Designing a nanobody against a DUF6941 family protein

The starting design is a 113-residue nanobody, modelled against the strands of a DUF6941 family protein from Lactiplantibacillus.

Target sequence: MTEESISAQIVFSENIDRVNNQNGLGSTVRLVNPTLTLGMPIVPTALSFSATVLTDGLSFDTDHHIKFTITDENNNVLSKVEGDIKSFAEPTKGGFNFNLDFRNVVFQQAGEYNGIFSLDGQNIQSQKFRTFATSVAPTDGMN

Starting nanobody: QVQLQESGGGLVQAGGSLRLSCAASGNIRVFSFEGWYRQAPGKEREFVAAINDLGRTNYADSVKGRFTISRDNAKNTVYLQMNSLKPEDTAVYYCASLLYDYWGQGTQVTVSS

Predicted starting complex, target first:
């Protein structure tokens, strides 16, 4: 196990585009409007956004369990992705990115939130982000 | 939750080709890594091929040079192109998303000699 040499960074973005490469081999992930803030056109509201976890040093010579959690400042969970990664026949250490699309996550209020990446039961990295009200619109009570 | 559906299996003569498809859907999508596994009767599941978000591929030694994994992000679909098929490739083929220990119902590939 090589957990102590793993590094991670978390990048939030408004969206992820996945584009086939020009030569027809493989694809490229593009992060659309990376940001630490998300606007709420009404409060409360559901927001869709993406989280990318950039890692280096992860080895797939053994199985791993990963988790990514969106929490409010009181550690209440708003959304979570969790799952197992099976080992490979020829695993090597290197870069690996987790690209997660979150859809319709309900935010009850503007404020501070966290994205938390965990590997094998240990929190490896977290990233604060904020939401803010963009305007007050005369509406029929959509919350 | 992610849902995976395999298709494209069938019966083919040795030396022939098949293309398997794995379509993904769900409210939360994870496109970091997808792979193909296979299980022949009386044998354990074995790794076949995988592709990550950087376009890097890995193949089991037994299929290198004959199989090619690829992804169509617009369709949320991963393909396994299988060329120069051998009777030893006969198995049920399963796809999996990296973040889920999911074996779909699988698709049967049978290679006759």
């Amino acid at each position: 196990m090589t957990e102590e040499s793993i590094s991670a960074q978390i990048v939030f973005s408004e969206n992820i585009d996945r584009v086939n490469n020009q030569n027809g081999l493989g694809s490229t992930v593009r992060l659309v409007n990376p940001t630490l803030t998300l606007g709420m056109p009404i409060v409360p509201t559901a927001l869709s956004f993406s989280a990318t976890v950039l890692t280096d040093g992860l080895s797939f010579d053994t199985d791993h369990h990963i988790k990514f959690t969106i929490t409010d400042e009181n550690n209440n969970v708003l959304s979570k992705v969790e799952g197992d990664i099976k080992s490979f026949a020829e695993p090597t250490k290197g870069g690996f990115n987790f690209n997660l699309d979150f859809r319709n996550v309900v935010f009850q209020q503007a404020g501070e939130y966290n994205g938390i990446f965990s590997l094998d039961g240990q929190n490896i990295q977290s990233q604060k982000f904020r939401t803010f009200a963009t305007s007050v619109a005369p509406t029929d009570g959509m919350n | 939750q992610v849902q995976l559906q395999e298709s494209g299996g069938g019966l083919v003569q040795a030396g022939g080709s098949l293309r398997l498809s794995c379509a993904a859907s769900g409210n939360i999508r994870v496109f970091s890594f997808e792979g193909w596994y296979r299980q022949a009767p009386g044998k354990e599941r074995e790794f076949v091929a995988a592709i990550n978000d950087l376009g890097r591929t890995n193949y089991a030694d037994s299929v290198k040079g004959r199989f090619t994994i690829s992804r169509d992000n617009a369709k949320n679909t991963v393909y396994l192109q299988m060329n120069s098929l051998k009777p030893e490739d006969t198995a049920v083929y399963y796809c999996a998303s990296l973040l889920y220990d999911y074996w779909g119902q699988g698709t049967q590939v049978t290679v006759s000699s």

Numbering runs sequentially along each chain, without an antibody scheme. The nanobody's CDR1 forms backbone hydrogen bonds with target N99 and D101, while its F33 rests against target F88 and F96. CDR2 meets target F96, N97 and N99, and CDR3 leucines cover a patch that includes target I66, V81 and I85. All structures and binding changes here are computational predictions, not observations. Each round mutates the parent sequence, the best design so far.

1. What happens with Y to T at position 100, in CDR3? The mutation is predicted to be damaging, and the parent sequence stays. The tyrosine only grazes target D84, yet with threonine the nanobody has no reliable pose. So faint a contact does not explain the loss.

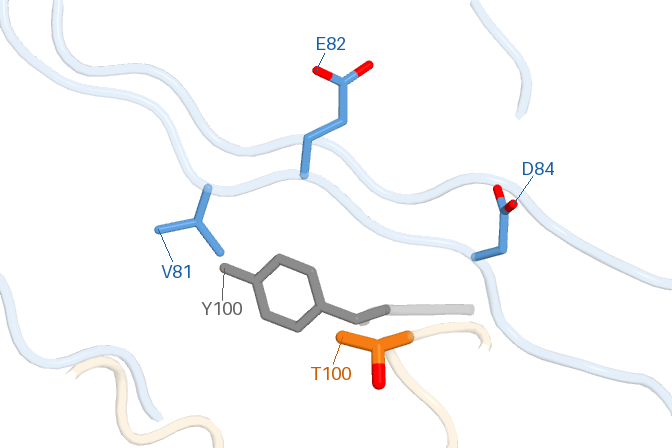
Y to T at position 100 near target V81, E82 and D84, with the old side chain gray, the new one orange and target residues blue. Only one of the repeated predictions is pictured each time, with dashes for its possible hydrogen bonds; the text goes by what most predictions agree on, which may be fewer bonds.

2. How does the design fare with V to S at position 30, R to K at position 56 and Y to N at position 100? It ranks worse, and none is kept. In the parent, V30 lies against target L100, while R56 and Y100 brush target G95 and D84, respectively. The variant cannot be placed with confidence, and the blame cannot be assigned to any one mutation.

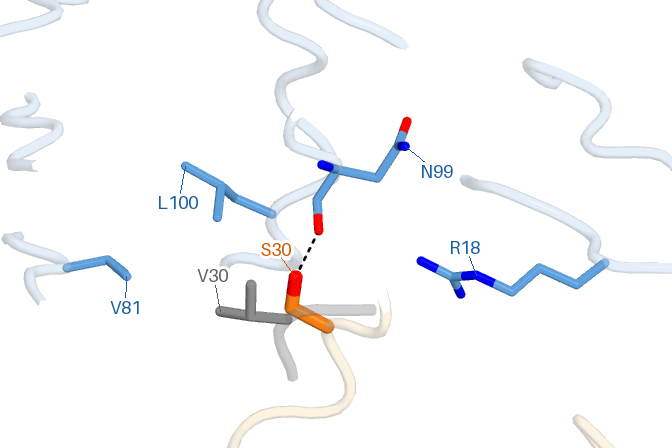
V to S at position 30, with target R18, V81, N99 and L100.

3. What about N to Y at position 58, in CDR2, with Y to N at position 100? Predicted affinity increases, and both enter the parent sequence. Where N58 scarcely reached target F88 and E90, the tyrosine ring lies against target F88 and F96. The nanobody's N100 hydrogen bonds to the backbone of target D84. An aromatic ring among phenylalanines and an amide beside backbone both make chemical sense, so either could contribute.

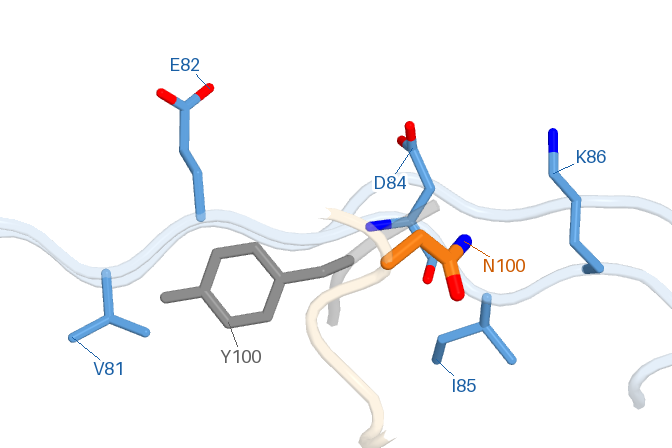
Y to N at position 100, with target V81, E82, D84, I85 and K86.

4. What follows from S to P at position 32 and F to K at position 33, both in CDR1? The pair is predicted to weaken binding greatly and is discarded. The parent's S32 hydrogen bonds to the backbone of target N97 and touches target F98, while F33 nestles among target F60, F88 and F96. No dependable pose remains. Proline cannot donate a hydrogen bond, and lysine brings charge into an aromatic cluster; either may be costly.

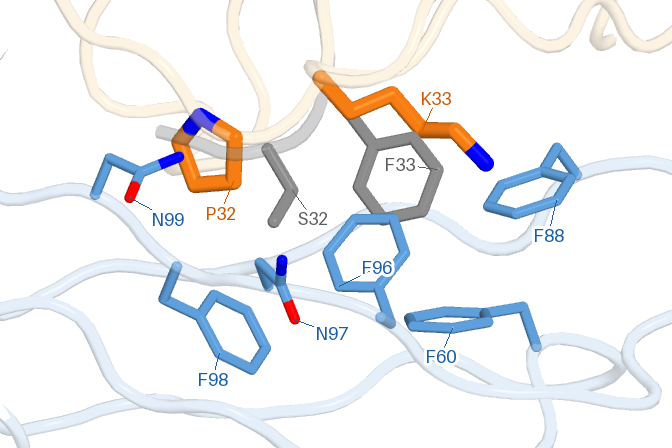
S to P at position 32 and F to K at position 33, with target F60, F88 and F96 through N99.

5. And S to T at position 32 with F to R at position 33? This variant ranks worse, leaving the parent in place. Again the pose is uncertain. Threonine retains a hydroxyl, but arginine, like lysine, replaces the ring facing the target's phenylalanines with a positive charge. That shared feature is suggestive, although position 32 changes both times.

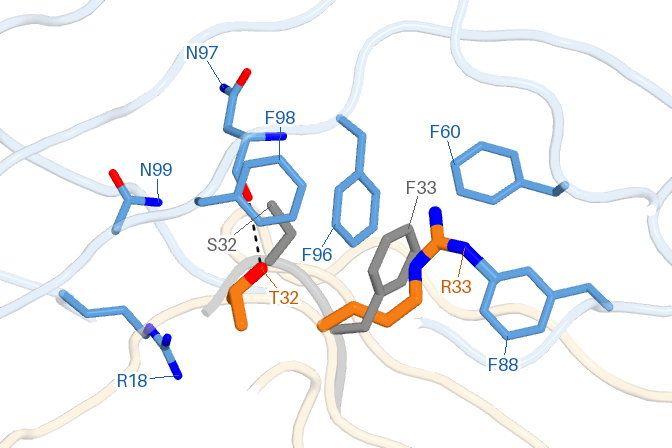
S to T at position 32 and F to R at position 33, with target R18, F60, F88 and F96 through N99.

6. Where do D to S at position 53 and N to T at position 100 lead? Predicted affinity decreases sharply, and both are dropped. In CDR2, D53 touches target V29 and hydrogen bonds to target S27 and N99; in CDR3, N100 bonds to target D84's backbone. The variant has no settled pose, perhaps because the shorter hydroxyl side chains cannot reach the same partners.

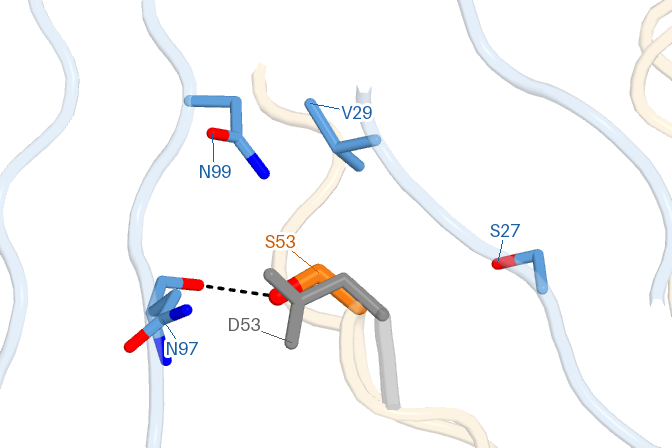
D to S at position 53, with target S27, V29, N97 and N99.

7. What does V to S at position 30 do alone? It is predicted to be advantageous and is carried forward. In this parent, valine hardly meets target N99 and L100. Serine sits against target L100 and hydrogen bonds to the backbone of target D101, suggesting that a small polar group suits this spot. Elsewhere, nanobody Y37 and L54 gain hydrogen bonds to the target's backbone. Serine's presence in round 2 thus says little about its own value.

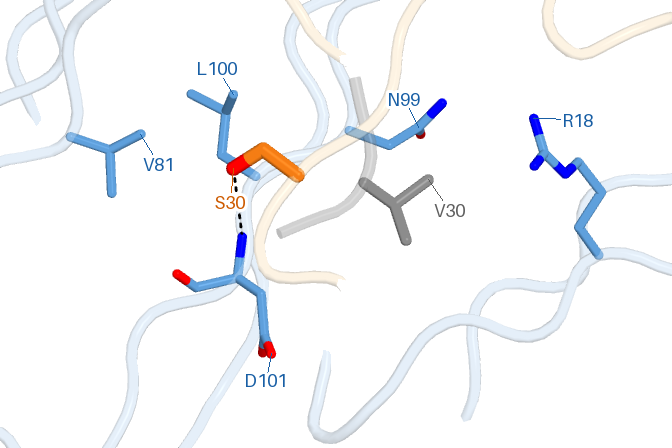
V to S at position 30, with target R18, V81, N99, L100 and D101.

8. How do S to T at position 32 and L to V at position 54 compare with the parent? They are expected to reduce affinity, so neither stays. T32 still touches target F98 but loses serine's contact with target F96 and its bond to target N97's backbone. V54 keeps a backbone hydrogen bond with target S27 but gives up leucine's contact with target V29. Branching near the backbone may fit poorly at either site.

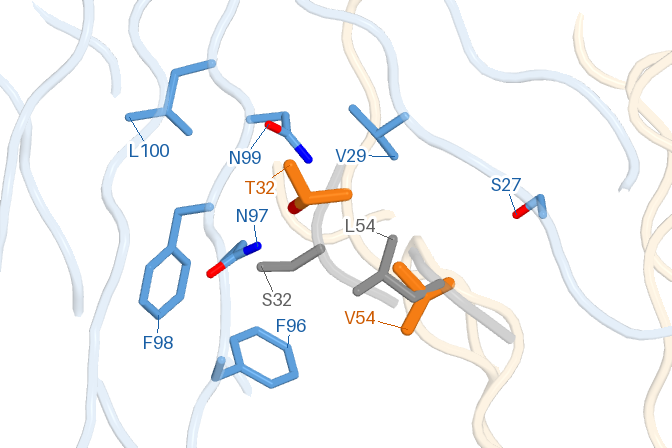
S to T at position 32 and L to V at position 54, with target S27, V29 and F96 through L100.

9. What comes of G to S at position 55 and N to R at position 100? The design ranks far worse and is set aside. Nanobody G55 only skims target G26 and S27, and N100 has no persistent contact in this parent, so contacts do not explain why the pose becomes unreliable. The CDR2 turn may need glycine's flexibility, or arginine may be too bulky.

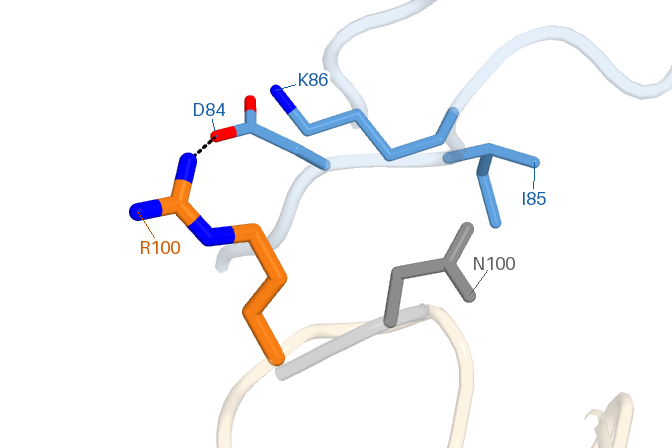
N to R at position 100, with target D84, I85 and K86.

10. What is the effect of S to P at position 32, N to P at position 52 and D to E at position 53? Together they are predicted to be damaging, and the parent stands. P52 presses more closely on target F96 than asparagine did, and E53 reaches a salt bridge with target R18. However, P32 loses serine's contacts with target F96, N97 and F98, and nanobody F31 leaves target I16, R18 and N99. The disruption of CDR1 probably outweighs the gains.

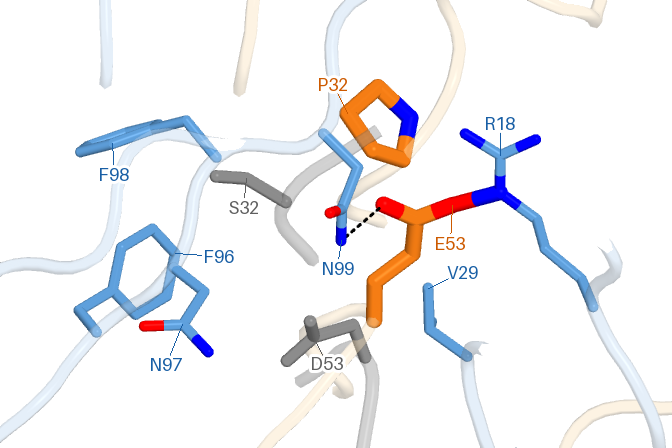
D to E at position 53 and S to P at position 32, with target R18, V29 and F96 through N99.

11. What about N to D at position 52 with L to F at position 99? These mutations are expected to enhance affinity, and both are retained. D52 grazes target F96 just as asparagine did. In CDR3, F99 trades leucine's contacts with target I66 and G83 for target V81, another nonpolar partner. Nanobody D53 and R56 gain hydrogen bonds to target N97 and the backbone of target G95, respectively, so the benefit may be indirect.

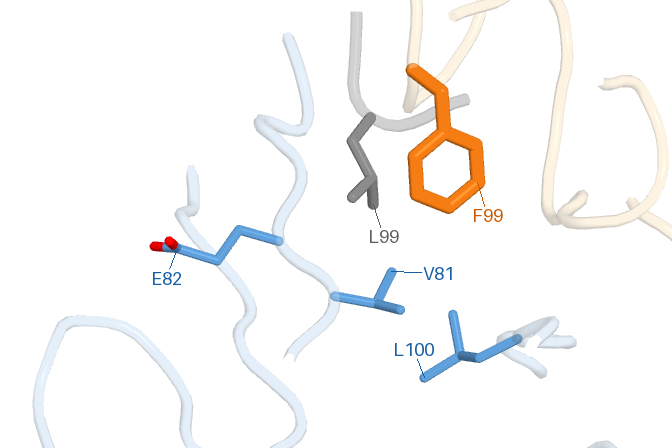
L to F at position 99, with target V81, E82 and L100 and the old binder laid onto the new pose.

12. How does F to I at position 31 fare? Predicted affinity decreases, and phenylalanine stays. Its ring spreads across target I16, R18, V29 and N99. Isoleucine preserves backbone bonding to target N99 but, of that surface, rests only on R18. Nanobody S30 and S32 also lose their bonds to the backbone of target D101 and N97. In this pose, the smaller side chain seems to cover too little.

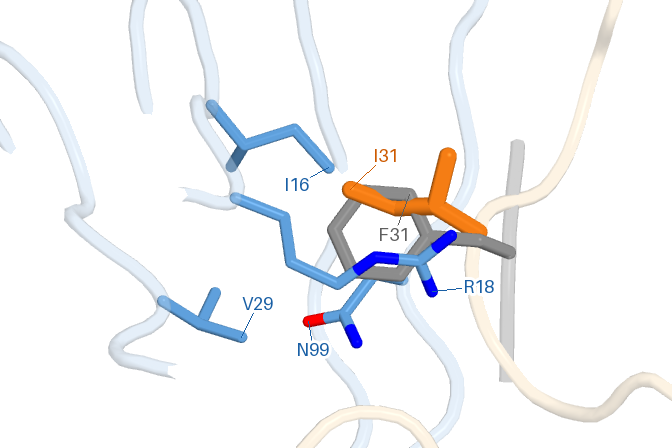
F to I at position 31, with target I16, R18, V29 and N99.

13. What results from R to Y at position 29, L to Y at position 98 and F to L at position 99? The combination is predicted to be severely damaging and is not kept. In the parent, R29 forms a salt bridge with target D101, L98 contacts target I66 and I85, and F99 contacts target V81. No trustworthy pose emerges. Tyrosine might crowd the target's isoleucines, but the mutations' effects cannot be separated.

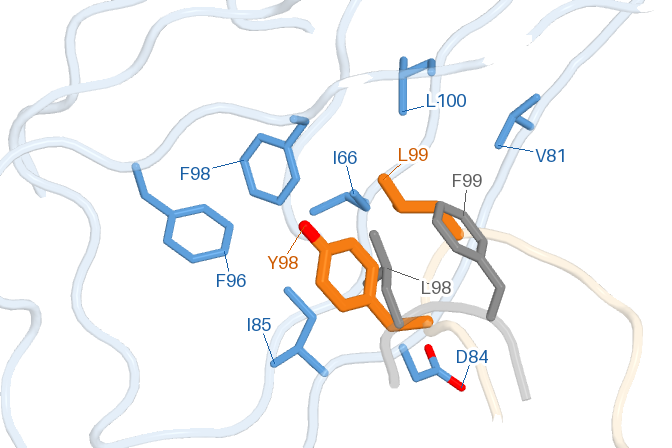
F to L at position 99 and L to Y at position 98, with target I66, V81, D84, I85, F96, F98 and L100.

14. What happens with R to N at position 29, F to I at position 31 and L to F at position 54? The trio is predicted to strengthen binding and becomes the parent sequence. The pose shifts. N29 gives up arginine's salt bridge with target D101 but removes a positive charge near target R103. I31 moves to a hydrophobic patch of target I66, F98 and L100. F54 exchanges a backbone bond with target S27 for packing across target V29, T52, N97 and F98, and nanobody D53 gains a salt bridge with target R18. Compared with round 12, isoleucine has different partners, which suggests that its value depends on the pose.

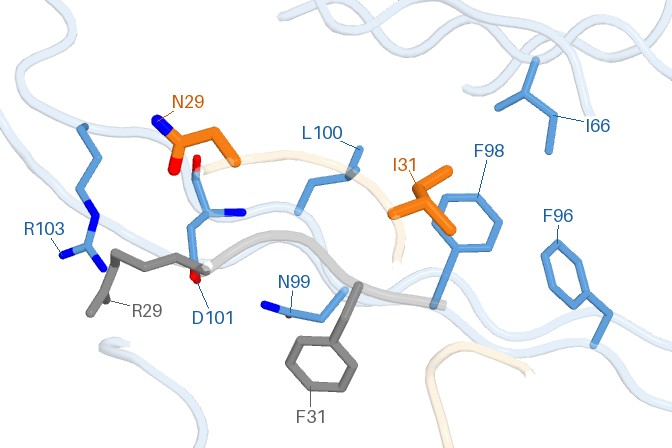
F to I at position 31 and R to N at position 29, with target I66, F96, F98 through D101 and R103.

15. What does N to A at position 100 do? It ranks far worse, so asparagine remains. In this parent, N100 lies against target G83 and bonds to target D84's backbone through both its main chain and its side chain. Alanine holds no lasting contact, and nanobody F33 and L98 lose target F96 and F88, respectively. The amide probably helps anchor CDR3 in this pose.

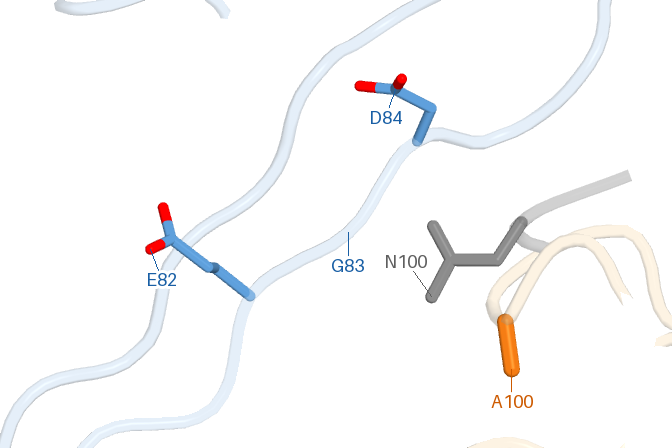
N to A at position 100, with target E82, G83 and D84.

The best design comes from round 14 and includes the mutations kept in rounds 3, 7 and 11. It ranks far better than the start, with a confidently modelled interface.

Final nanobody: QVQLQESGGGLVQAGGSLRLSCAASGNINSISFEGWYRQAPGKEREFVAAIDDFGRTYYADSVKGRFTISRDNAKNTVYLQMNSLKPEDTAVYYCASLFNDYWGQGTQVTVSS

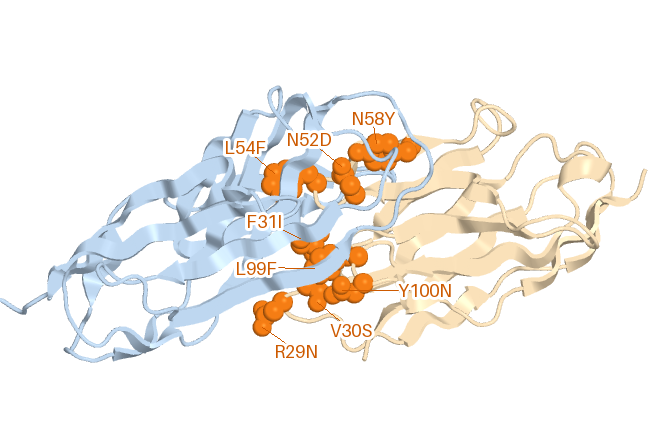
The final complex, with the target pale blue, the binder pale orange and side chains that differ from the start as orange spheres.

What does this target want? The predictions favor nonpolar coverage of its strands: aromatic rings at nanobody positions 33 and 58 against target F60 and F88, another at position 54 across target V29, T52 and F98, and, in that pose, isoleucine at position 31 against target I66, F98 and L100. Around these, they favor nanobody D53 paired with target R18, and a CDR3 whose L98 and N100 bond to the backbone of target K86 and D84. Serine is favored at position 30, though its hydrogen bond does not survive the shift in pose.

The clearest predicted changes to avoid are alanine at position 100 and isoleucine at position 31 without its accompanying mutations. Positive charge at position 33, proline or threonine at position 32, and threonine or arginine at position 100 also look unfavorable, though that evidence comes mostly from combined mutations.